Q: What is the target?

A: An Ead/Ea22-like family protein from the Klebsiella/Raoultella group, possibly just one domain of it.

Q: Here are the sequences.

Target: MTDITELAQRLKLEVHRAVSNFNPQMNIKTRDLKELVEALEKAQKLATQQGNIACALFDEVTAQRKRIAELESHTVTVKLPRPGFITVAGERSGVYPKDEVEAALTSQGIKWEAE

Starting minibinder, 94 residues: NNIKITLDDDDDDDAAKLLKKLIKLFVKTENNLKLNIYALEIAYAALNGLPAPPPTIKEFEKLIKKAEDDDDDDDIEFEDIQKEIIKKYKAFVQ

Computed backbone of the complex, before any changes:
Amino acid sequence: MTDITELAQRLKLEVHRAVSNFNPQMNIKTRDLKELVEALEKAQKLATQQGNIACALFDEVTAQRKRIAELESHTVTVKLPRPGFITVAGERSGVYPKDEVEAALTSQGIKWEAE
Amino acid sequence: NNIKITLDDDDDDDAAKLLKKLIKLFVKTENNLKLNIYALEIAYAALNGLPAPPPTIKEFEKLIKKAEDDDDDDDIEFEDIQKEIIKKYKAFVQ
């Protein structure tokens, strides 16, 4: 894999080595310079595209949070009545009074259906 | 073909100036891409009701902090779009 970052790092090292000479010169292949220019143009286009997408995603997150808050404003709390107990076949079972449960649901505007 | 560049003839060597500018621009662009990728991961996780990975948040905020230091003329520079991402992220975490 020819990574453009590796090419840039290699050239950076060659520049560093060359400046330590009495006559600091280096040869650069025209192909290497062309590859750097083309890679930079591609990377800059990608950075713009990715940046636009990232902004759009954050905008969508904000929109979703606003919709959730609007939906949650319609959330109701239903206060259940105190349970009673009945004894069936010697066993004690907790039950909720039917009329009081239905009244609590109706008072909150919740529709419900009996089997 | 090869192009011979003399590196110690001041800033008058056009080829040497171009090469140094290109390397600097690559480093700048790479950091911009890193910010974009981290931001995408954070926003994508949020859209799916998932927590962003802690290493991603750590690296993202590390990049933001480096860019906001006041003496970093050779450090991280962000374009307008990356600055907008940071603005939206800060609003998102409020």

Where does the binder sit?

A: Its first strand pairs with the target's strand around Met26 and Ile28. Its first helix follows a largely hydrophobic helical surface, past target Leu40, Ala47 and Phe58, and its third helix covers target Gly51 to Arg65. All structures and binding effects here are a model's presumably reasonable guesses, not measurements.

Q: What does F26Y+I81M+F92R do to the binder?

A: Predicted binding is much weaker. In the parent sequence, Phe26 rests against target Ile4, Leu36, Ala39 and Leu40, Ile81 against Gly51 and Cys55, and Phe92 against Phe58, Val61 and Arg65. Arginine beside the target's Arg65 may be repelled, but the variant has no reliable pose to confirm that.

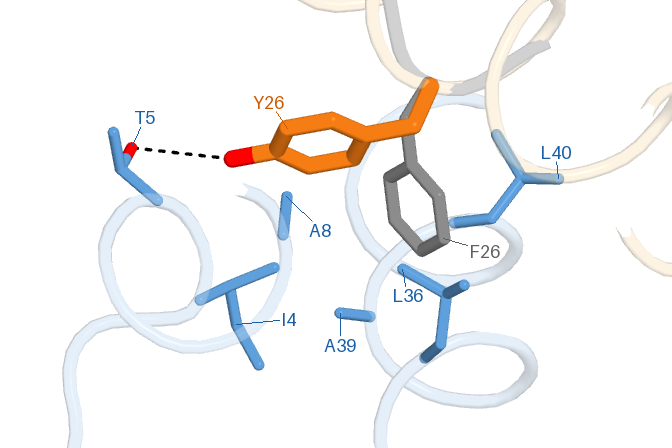
F26Y near target Ile4, Leu36, Ala39 and Leu40, with the old side chain gray, the new one orange and target residues blue. In every panel, a dashed line is a polar contact in that particular model; the text counts only contacts that most of the models share.

Q: And A46Y+E84I+Y89L?

A: It is expected to hurt. Binder Ala46, Glu84 and Tyr89 touch target Val61, Cys55 and Phe58, respectively. Tyrosine may be too bulky at 46, and leucine gives up an aromatic pairing at 89, though the new placement is uncertain.

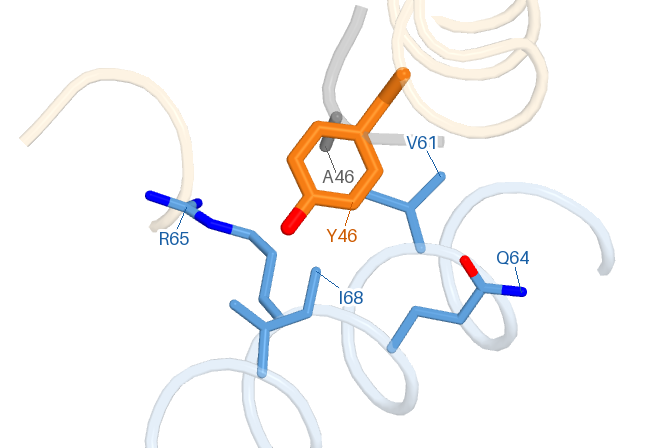
A46Y beside target Val61, Gln64 and Arg65.

Q: What about L33M+A39I+E84I?

A: Predicted affinity decreases sharply, with no dependable pose. Binder Leu33 fits against target Leu46 and Ala47, while Ala39 only grazes Ala54 and Phe58. Isoleucine could crowd that gap, and the change at 84 again removes a charge beside target Cys55.

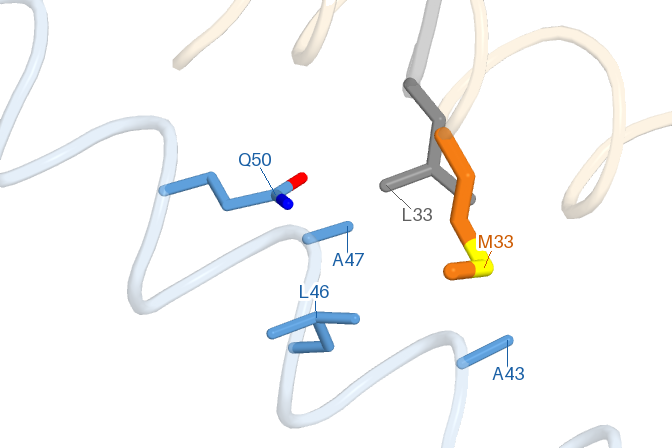
L33M near target Ala43, Leu46, Ala47 and Gln50.

Q: How does T29I+K88Q fare?

A: It is predicted to diminish binding greatly. Binder Thr29 nestles among target Leu40, Ala43 and Gln44, where isoleucine needs more room. Binder Lys88 lies along target Cys55 and Phe58 and forms a salt bridge with Asp59, which neutral glutamine cannot do. Without a trustworthy pose, either could be responsible.

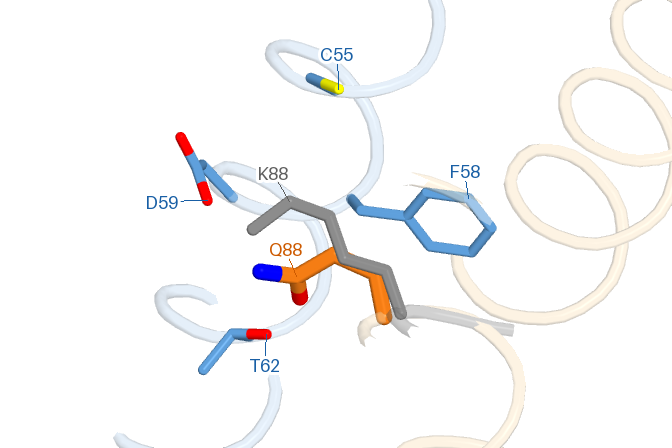
K88Q beside target Cys55, Phe58 and Asp59.

Q: What happens with D8P+L33F+Q82E?

A: Predicted binding is weaker, and the docking is unclear. Binder Asp8 and Gln82 only brush target Pro24 and Ala47. Proline may constrain the binder's loop, or a rigid ring at 33 may fit target Leu46 and Ala47 less well than leucine.

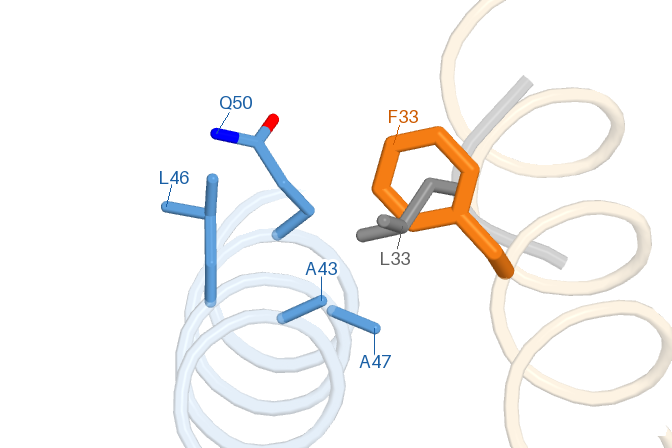
L33F near target Leu46, Ala47 and Gln50.

Q: And F26M+L40F+F92K?

A: This is expected to hurt badly. Binder Leu40 lies against target Ile53, Ala54 and Leu57, where phenylalanine might be cramped. The binder also loses its rings at 26 and 92, and with no settled pose these effects cannot be separated.

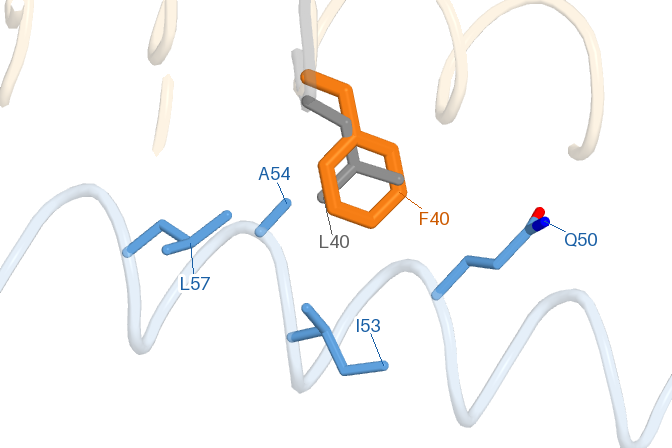
L40F among target Gln50, Ile53, Ala54 and Leu57.

Q: What of L33F+A43G+Y89H?

A: Predicted affinity decreases steeply, leaving the pose uncertain. Besides the ring at 33, the changes affect binder Ala43, against target Leu57 and Phe58, and Tyr89, also against Phe58. Glycine tends to loosen helices and histidine is smaller and more polar than tyrosine, so that patch may be poorly covered.

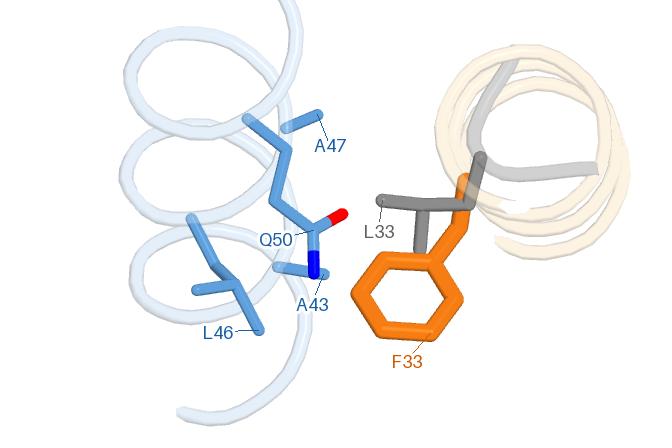
L33F beside target Ala43, Leu46 and Ala47.

Q: What does L19M+Q82M do?

A: Predicted binding is far weaker. Binder Leu19 supports target Met26 and Ile28 on the paired strand, while Gln82 is marginal. Flexible methionine may support the strand less well, but no credible pose emerges, and the old contacts hardly explain so large a loss.

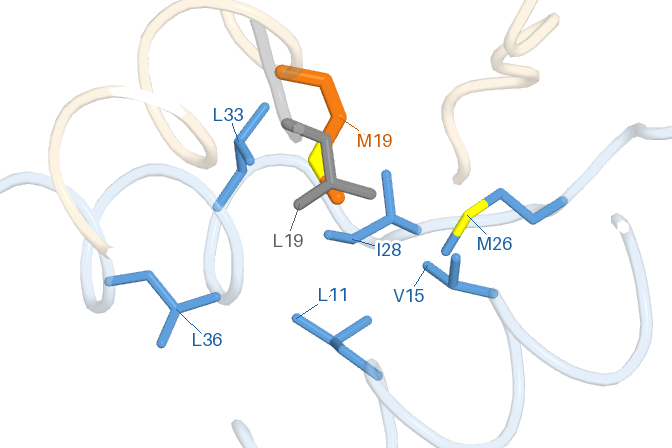
L19M near target Val15, Met26 and Ile28.

Q: And F26L+I81Y?

A: The pair is predicted to diminish binding. Leucine keeps binder position 26 hydrophobic, while tyrosine puts a large ring where Ile81 meets target Gly51 and Cys55. Glycine lets helices approach closely, so bulk could wedge them apart, although the variant's placement is unresolved.

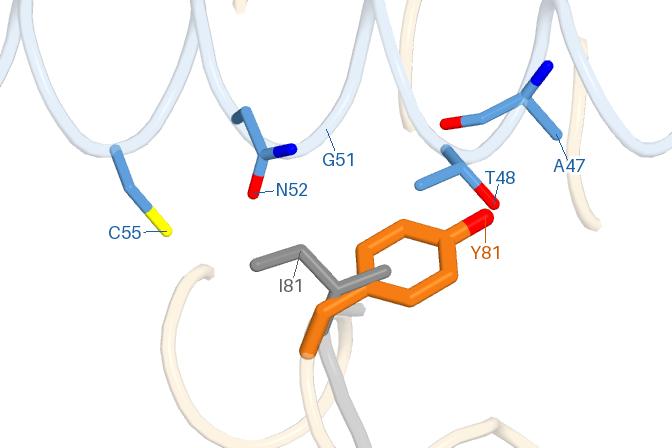
I81Y, laid onto the parent's pose, near target Gly51, Asn52 and Cys55.

Q: How about F26V+I42V+A46D?

A: Predicted affinity decreases greatly, without a clear pose. Valine shortens binder residue 26 and also 42, which just reaches target Phe58. Aspartate at 46 brings a charge against the target's hydrophobic Val61, a plausible cost.

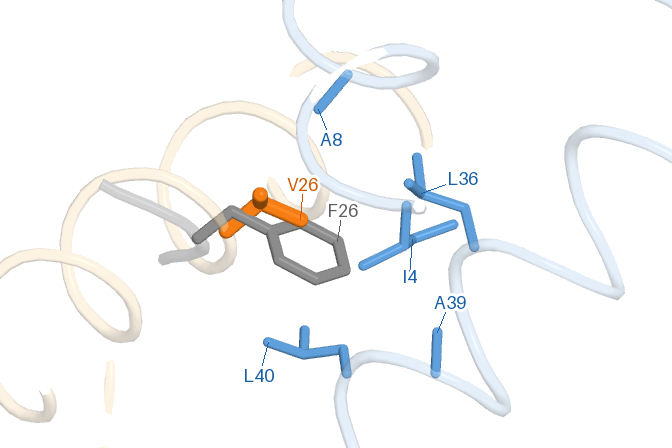
F26V near target Ile4, Leu36 and Leu40.

Q: What comes of A46M+K88V?

A: It is expected to hurt considerably. Methionine adds bulk facing target Val61, and valine cannot keep binder Lys88's salt bridge to target Asp59. Both echo earlier losses at these positions, though nothing isolates either and the docking is unreliable.

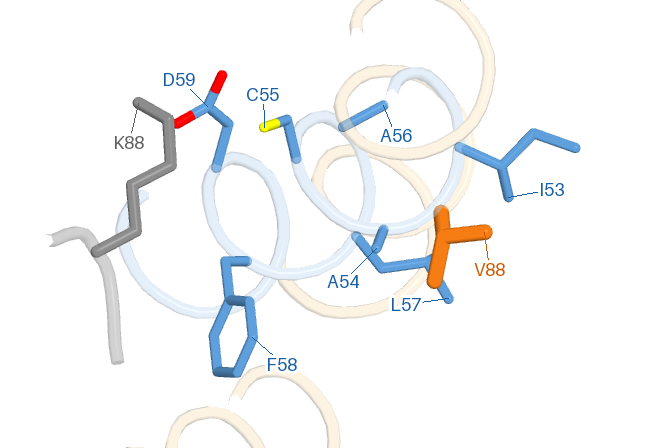
K88V, laid onto the parent's pose, near target Cys55, Phe58 and Asp59.

Q: And I3N+F26M+F92V?

A: Predicted binding is much weaker, with no convincing pose. Binder Ile3 pairs with target Ile28 through its backbone, and asparagine is less suited to strands. Methionine returns at 26, while valine at 92 probably covers less of target Phe58 and Val61.

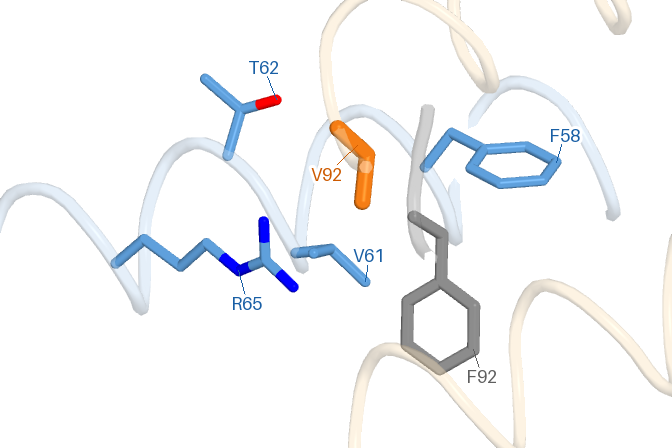
F92V near target Phe58, Val61 and Arg65.

Q: What about T6F+E84W?

A: These are predicted to diminish binding sharply. Binder Thr6 hydrogen-bonds to target Gln25, which a phenylalanine side chain cannot do, and tryptophan may crowd target Cys55 where Glu84 sits. The pose is too doubtful to tell.

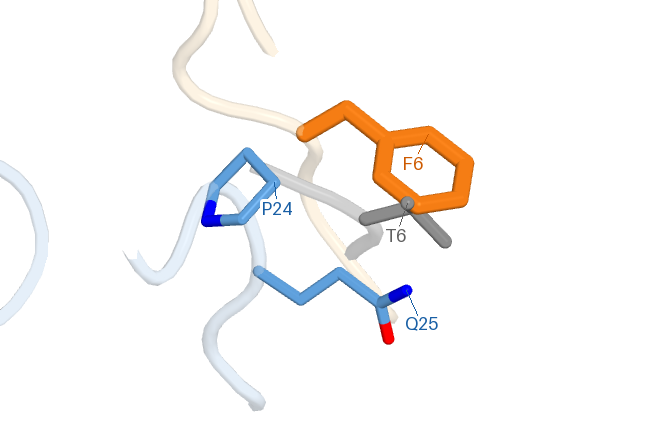
T6F beside target Pro24 and Gln25.

Q: How does I5V+N36S+I81T fare?

A: Predicted affinity increases, and this becomes the parent sequence. Binder Val5 keeps the backbone pairing with target Met26 and the contact with Ile28. Ser36 retains asparagine's hydrogen bond to the backbone of target Ala47 and now also rests against that residue. Thr81 touches target Gly51 but releases Cys55, and binder Ile85 leaves Ala54. Smaller side chains may let the helices settle together, though the credit is shared.

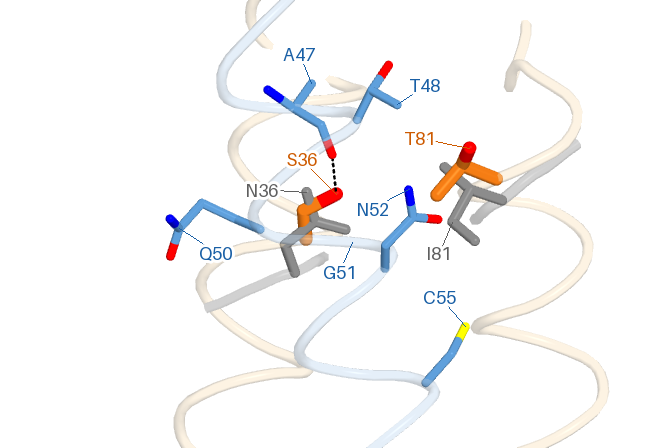
N36S and I81T near target Ala47, Gln50, Gly51 and Cys55.

Q: What does I23L+F26S+V27D do?

A: It is expected to help, and all three changes carry forward. Binder residue 23 moves from target Val15 to Leu11 and Lys12. Ser26 keeps only Leu40 of phenylalanine's partners. Asp27 forms a salt bridge with target Lys12, where valine had no steady contact, and binder Glu30 gains a hydrogen bond to target Thr5.

Q: So is the ring at 26 dispensable?

A: In this combination, apparently. A small side chain may let the target's first helix approach these new partners. The earlier losses involving 26 all included other changes.

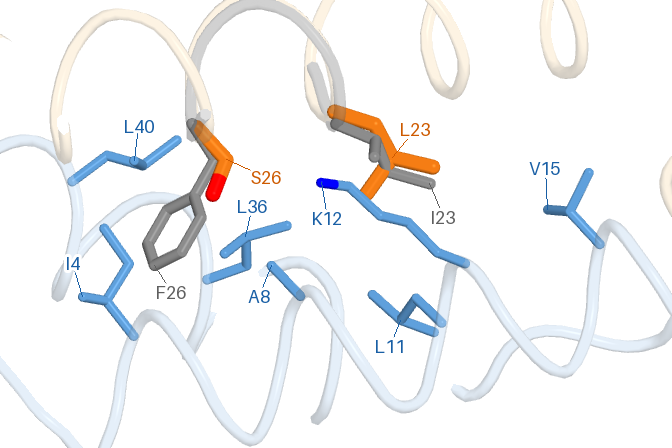
F26S and I23L near target Ala8, Leu11, Lys12 and Leu40.

Q: And N2S+I37S?

A: This is predicted to boost binding, giving a new parent sequence. Binder residue 2 still only skims the target's strand. Ser37 hydrogen-bonds to target Gln50, which isoleucine merely touched, and binder Leu40 now reaches Gln50 too. A polar partner for that amide is the likelier explanation, though it is not isolated.

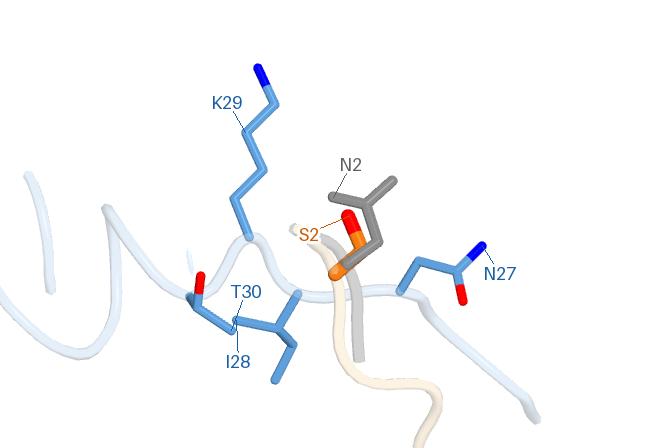
N2S beside target Asn27, Ile28, Lys29 and Thr30.

Q: What happens with D8S+T29V+L47A?

A: Predicted binding is about unchanged, so the parent sequence stays. Binder Val29, similar in shape to threonine, keeps target Leu40, Ala43 and Gln44. Ser8 makes no steady contact, and binder Leu7 loses its side-chain contact with target Pro24. Binder Ala47 gives up leucine's hold on target Glu60 and Val61, while binder Ala43 gains target Ala54. These shifts may be minor or may cancel.

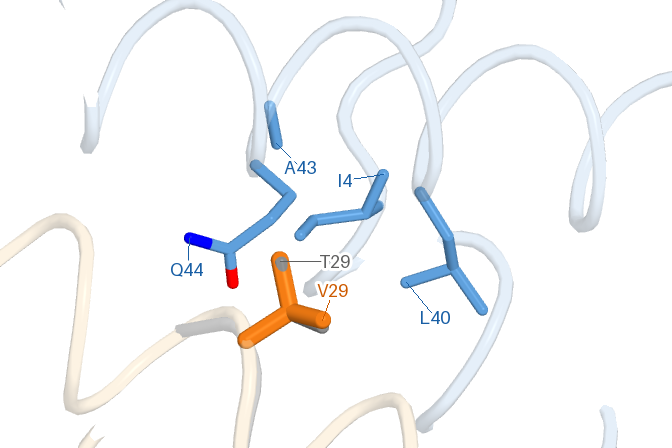
T29V among target Leu40, Ala43 and Gln44.

Q: What about L33I+A43L+F92L?

A: Predicted affinity decreases. Each new side chain reaches further: Ile33 to target Ala43, Leu43 to target Ala54 and Val61, and Leu92 to target Thr62. However, binder Ser36 loses its hydrogen bond to target Ala47, residue 92 its backbone bond to Arg65, and Ile42 its contact with Phe58. The extra bulk at 43 may shift the helices, so broader contact need not mean better fit.

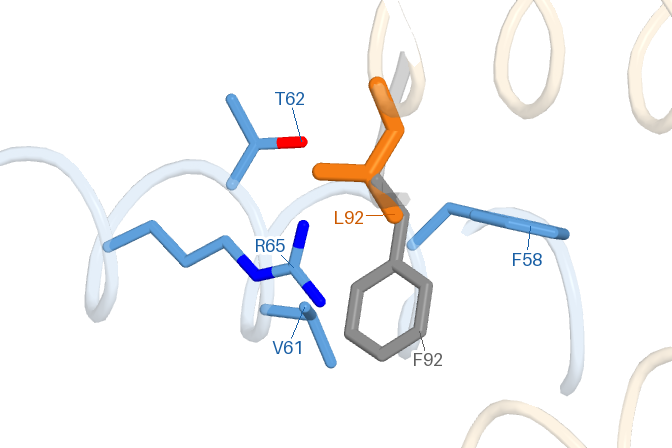
F92L near target Phe58, Val61, Thr62 and Arg65.

Q: And L25K+I42S+F92I?

A: It is expected to hurt. Binder Lys25 still touches target Leu40, but brings a charge to it. Ser42 nearly loses target Phe58, and Ile92 keeps the backbone bond to Arg65 without lying against it. Elsewhere, binder Ser36 gains a hydrogen bond to target Gln50, but Leu22, Leu23 and Tyr44 lose target Leu40, Leu11 and Leu57, respectively. Thinner hydrophobic coverage probably outweighs the gains.

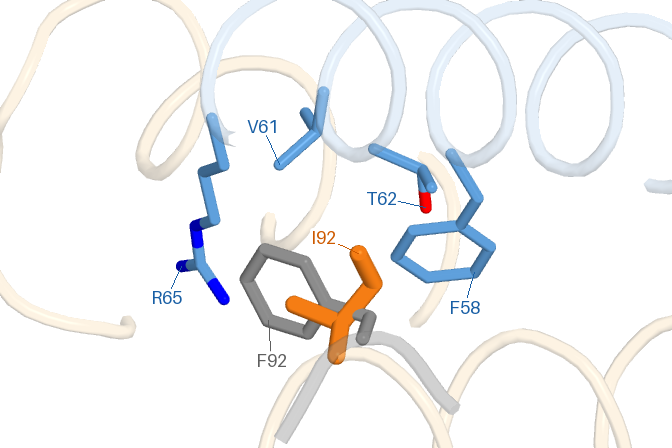
F92I beside target Phe58, Val61 and Arg65.

Q: Which design is best overall?

A: The one carrying N2S+I5V+I23L+F26S+V27D+N36S+I37S+I81T. Its predicted binding is much stronger than the starting design's, and its interface is confidently modelled.

Final sequence: NSIKVTLDDDDDDDAAKLLKKLLKLSDKTENNLKLSSYALEIAYAALNGLPAPPPTIKEFEKLIKKAEDDDDDDDIEFEDTQKEIIKKYKAFVQ

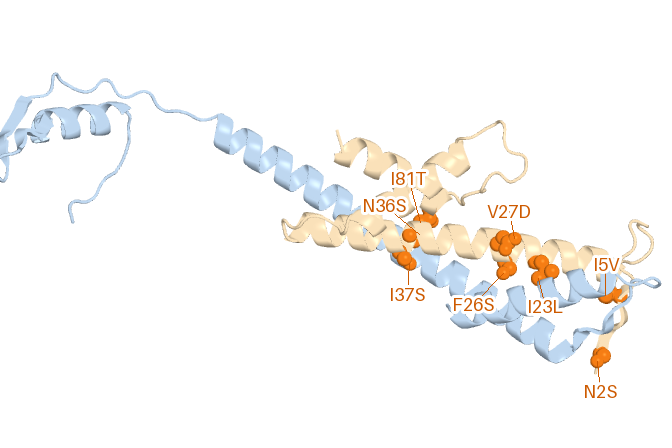
The final complex, with the target pale blue, the binder pale orange and the changed side chains as orange spheres.

Q: What does this target want from a binder?

A: The predictions favor a strand that pairs with target residues 24 to 30, backed by binder Leu7 and Leu19, and hydrophobic coverage along the helices. That means leucines at binder 22, 23, 25, 33 and 40, Ile42 and aromatic residues at 89 and 92 around target Phe58, and alanines at 43 and 46.

They also favor well-placed polar groups: Asp27 for target Lys12, Lys88 for target Asp59, and serines at 36 and 37 for the target's Ala47 backbone and Gln50. Small residues suit 81, opposite target Gly51, and 26, at least alongside Leu23 and Asp27.

They disfavor bulk where the helices approach closely, charges against hydrophobic patches, and replacing binder Leu33, Glu84, Lys88 or Phe92. Every variant combines changes, so these preferences for individual positions remain inferences.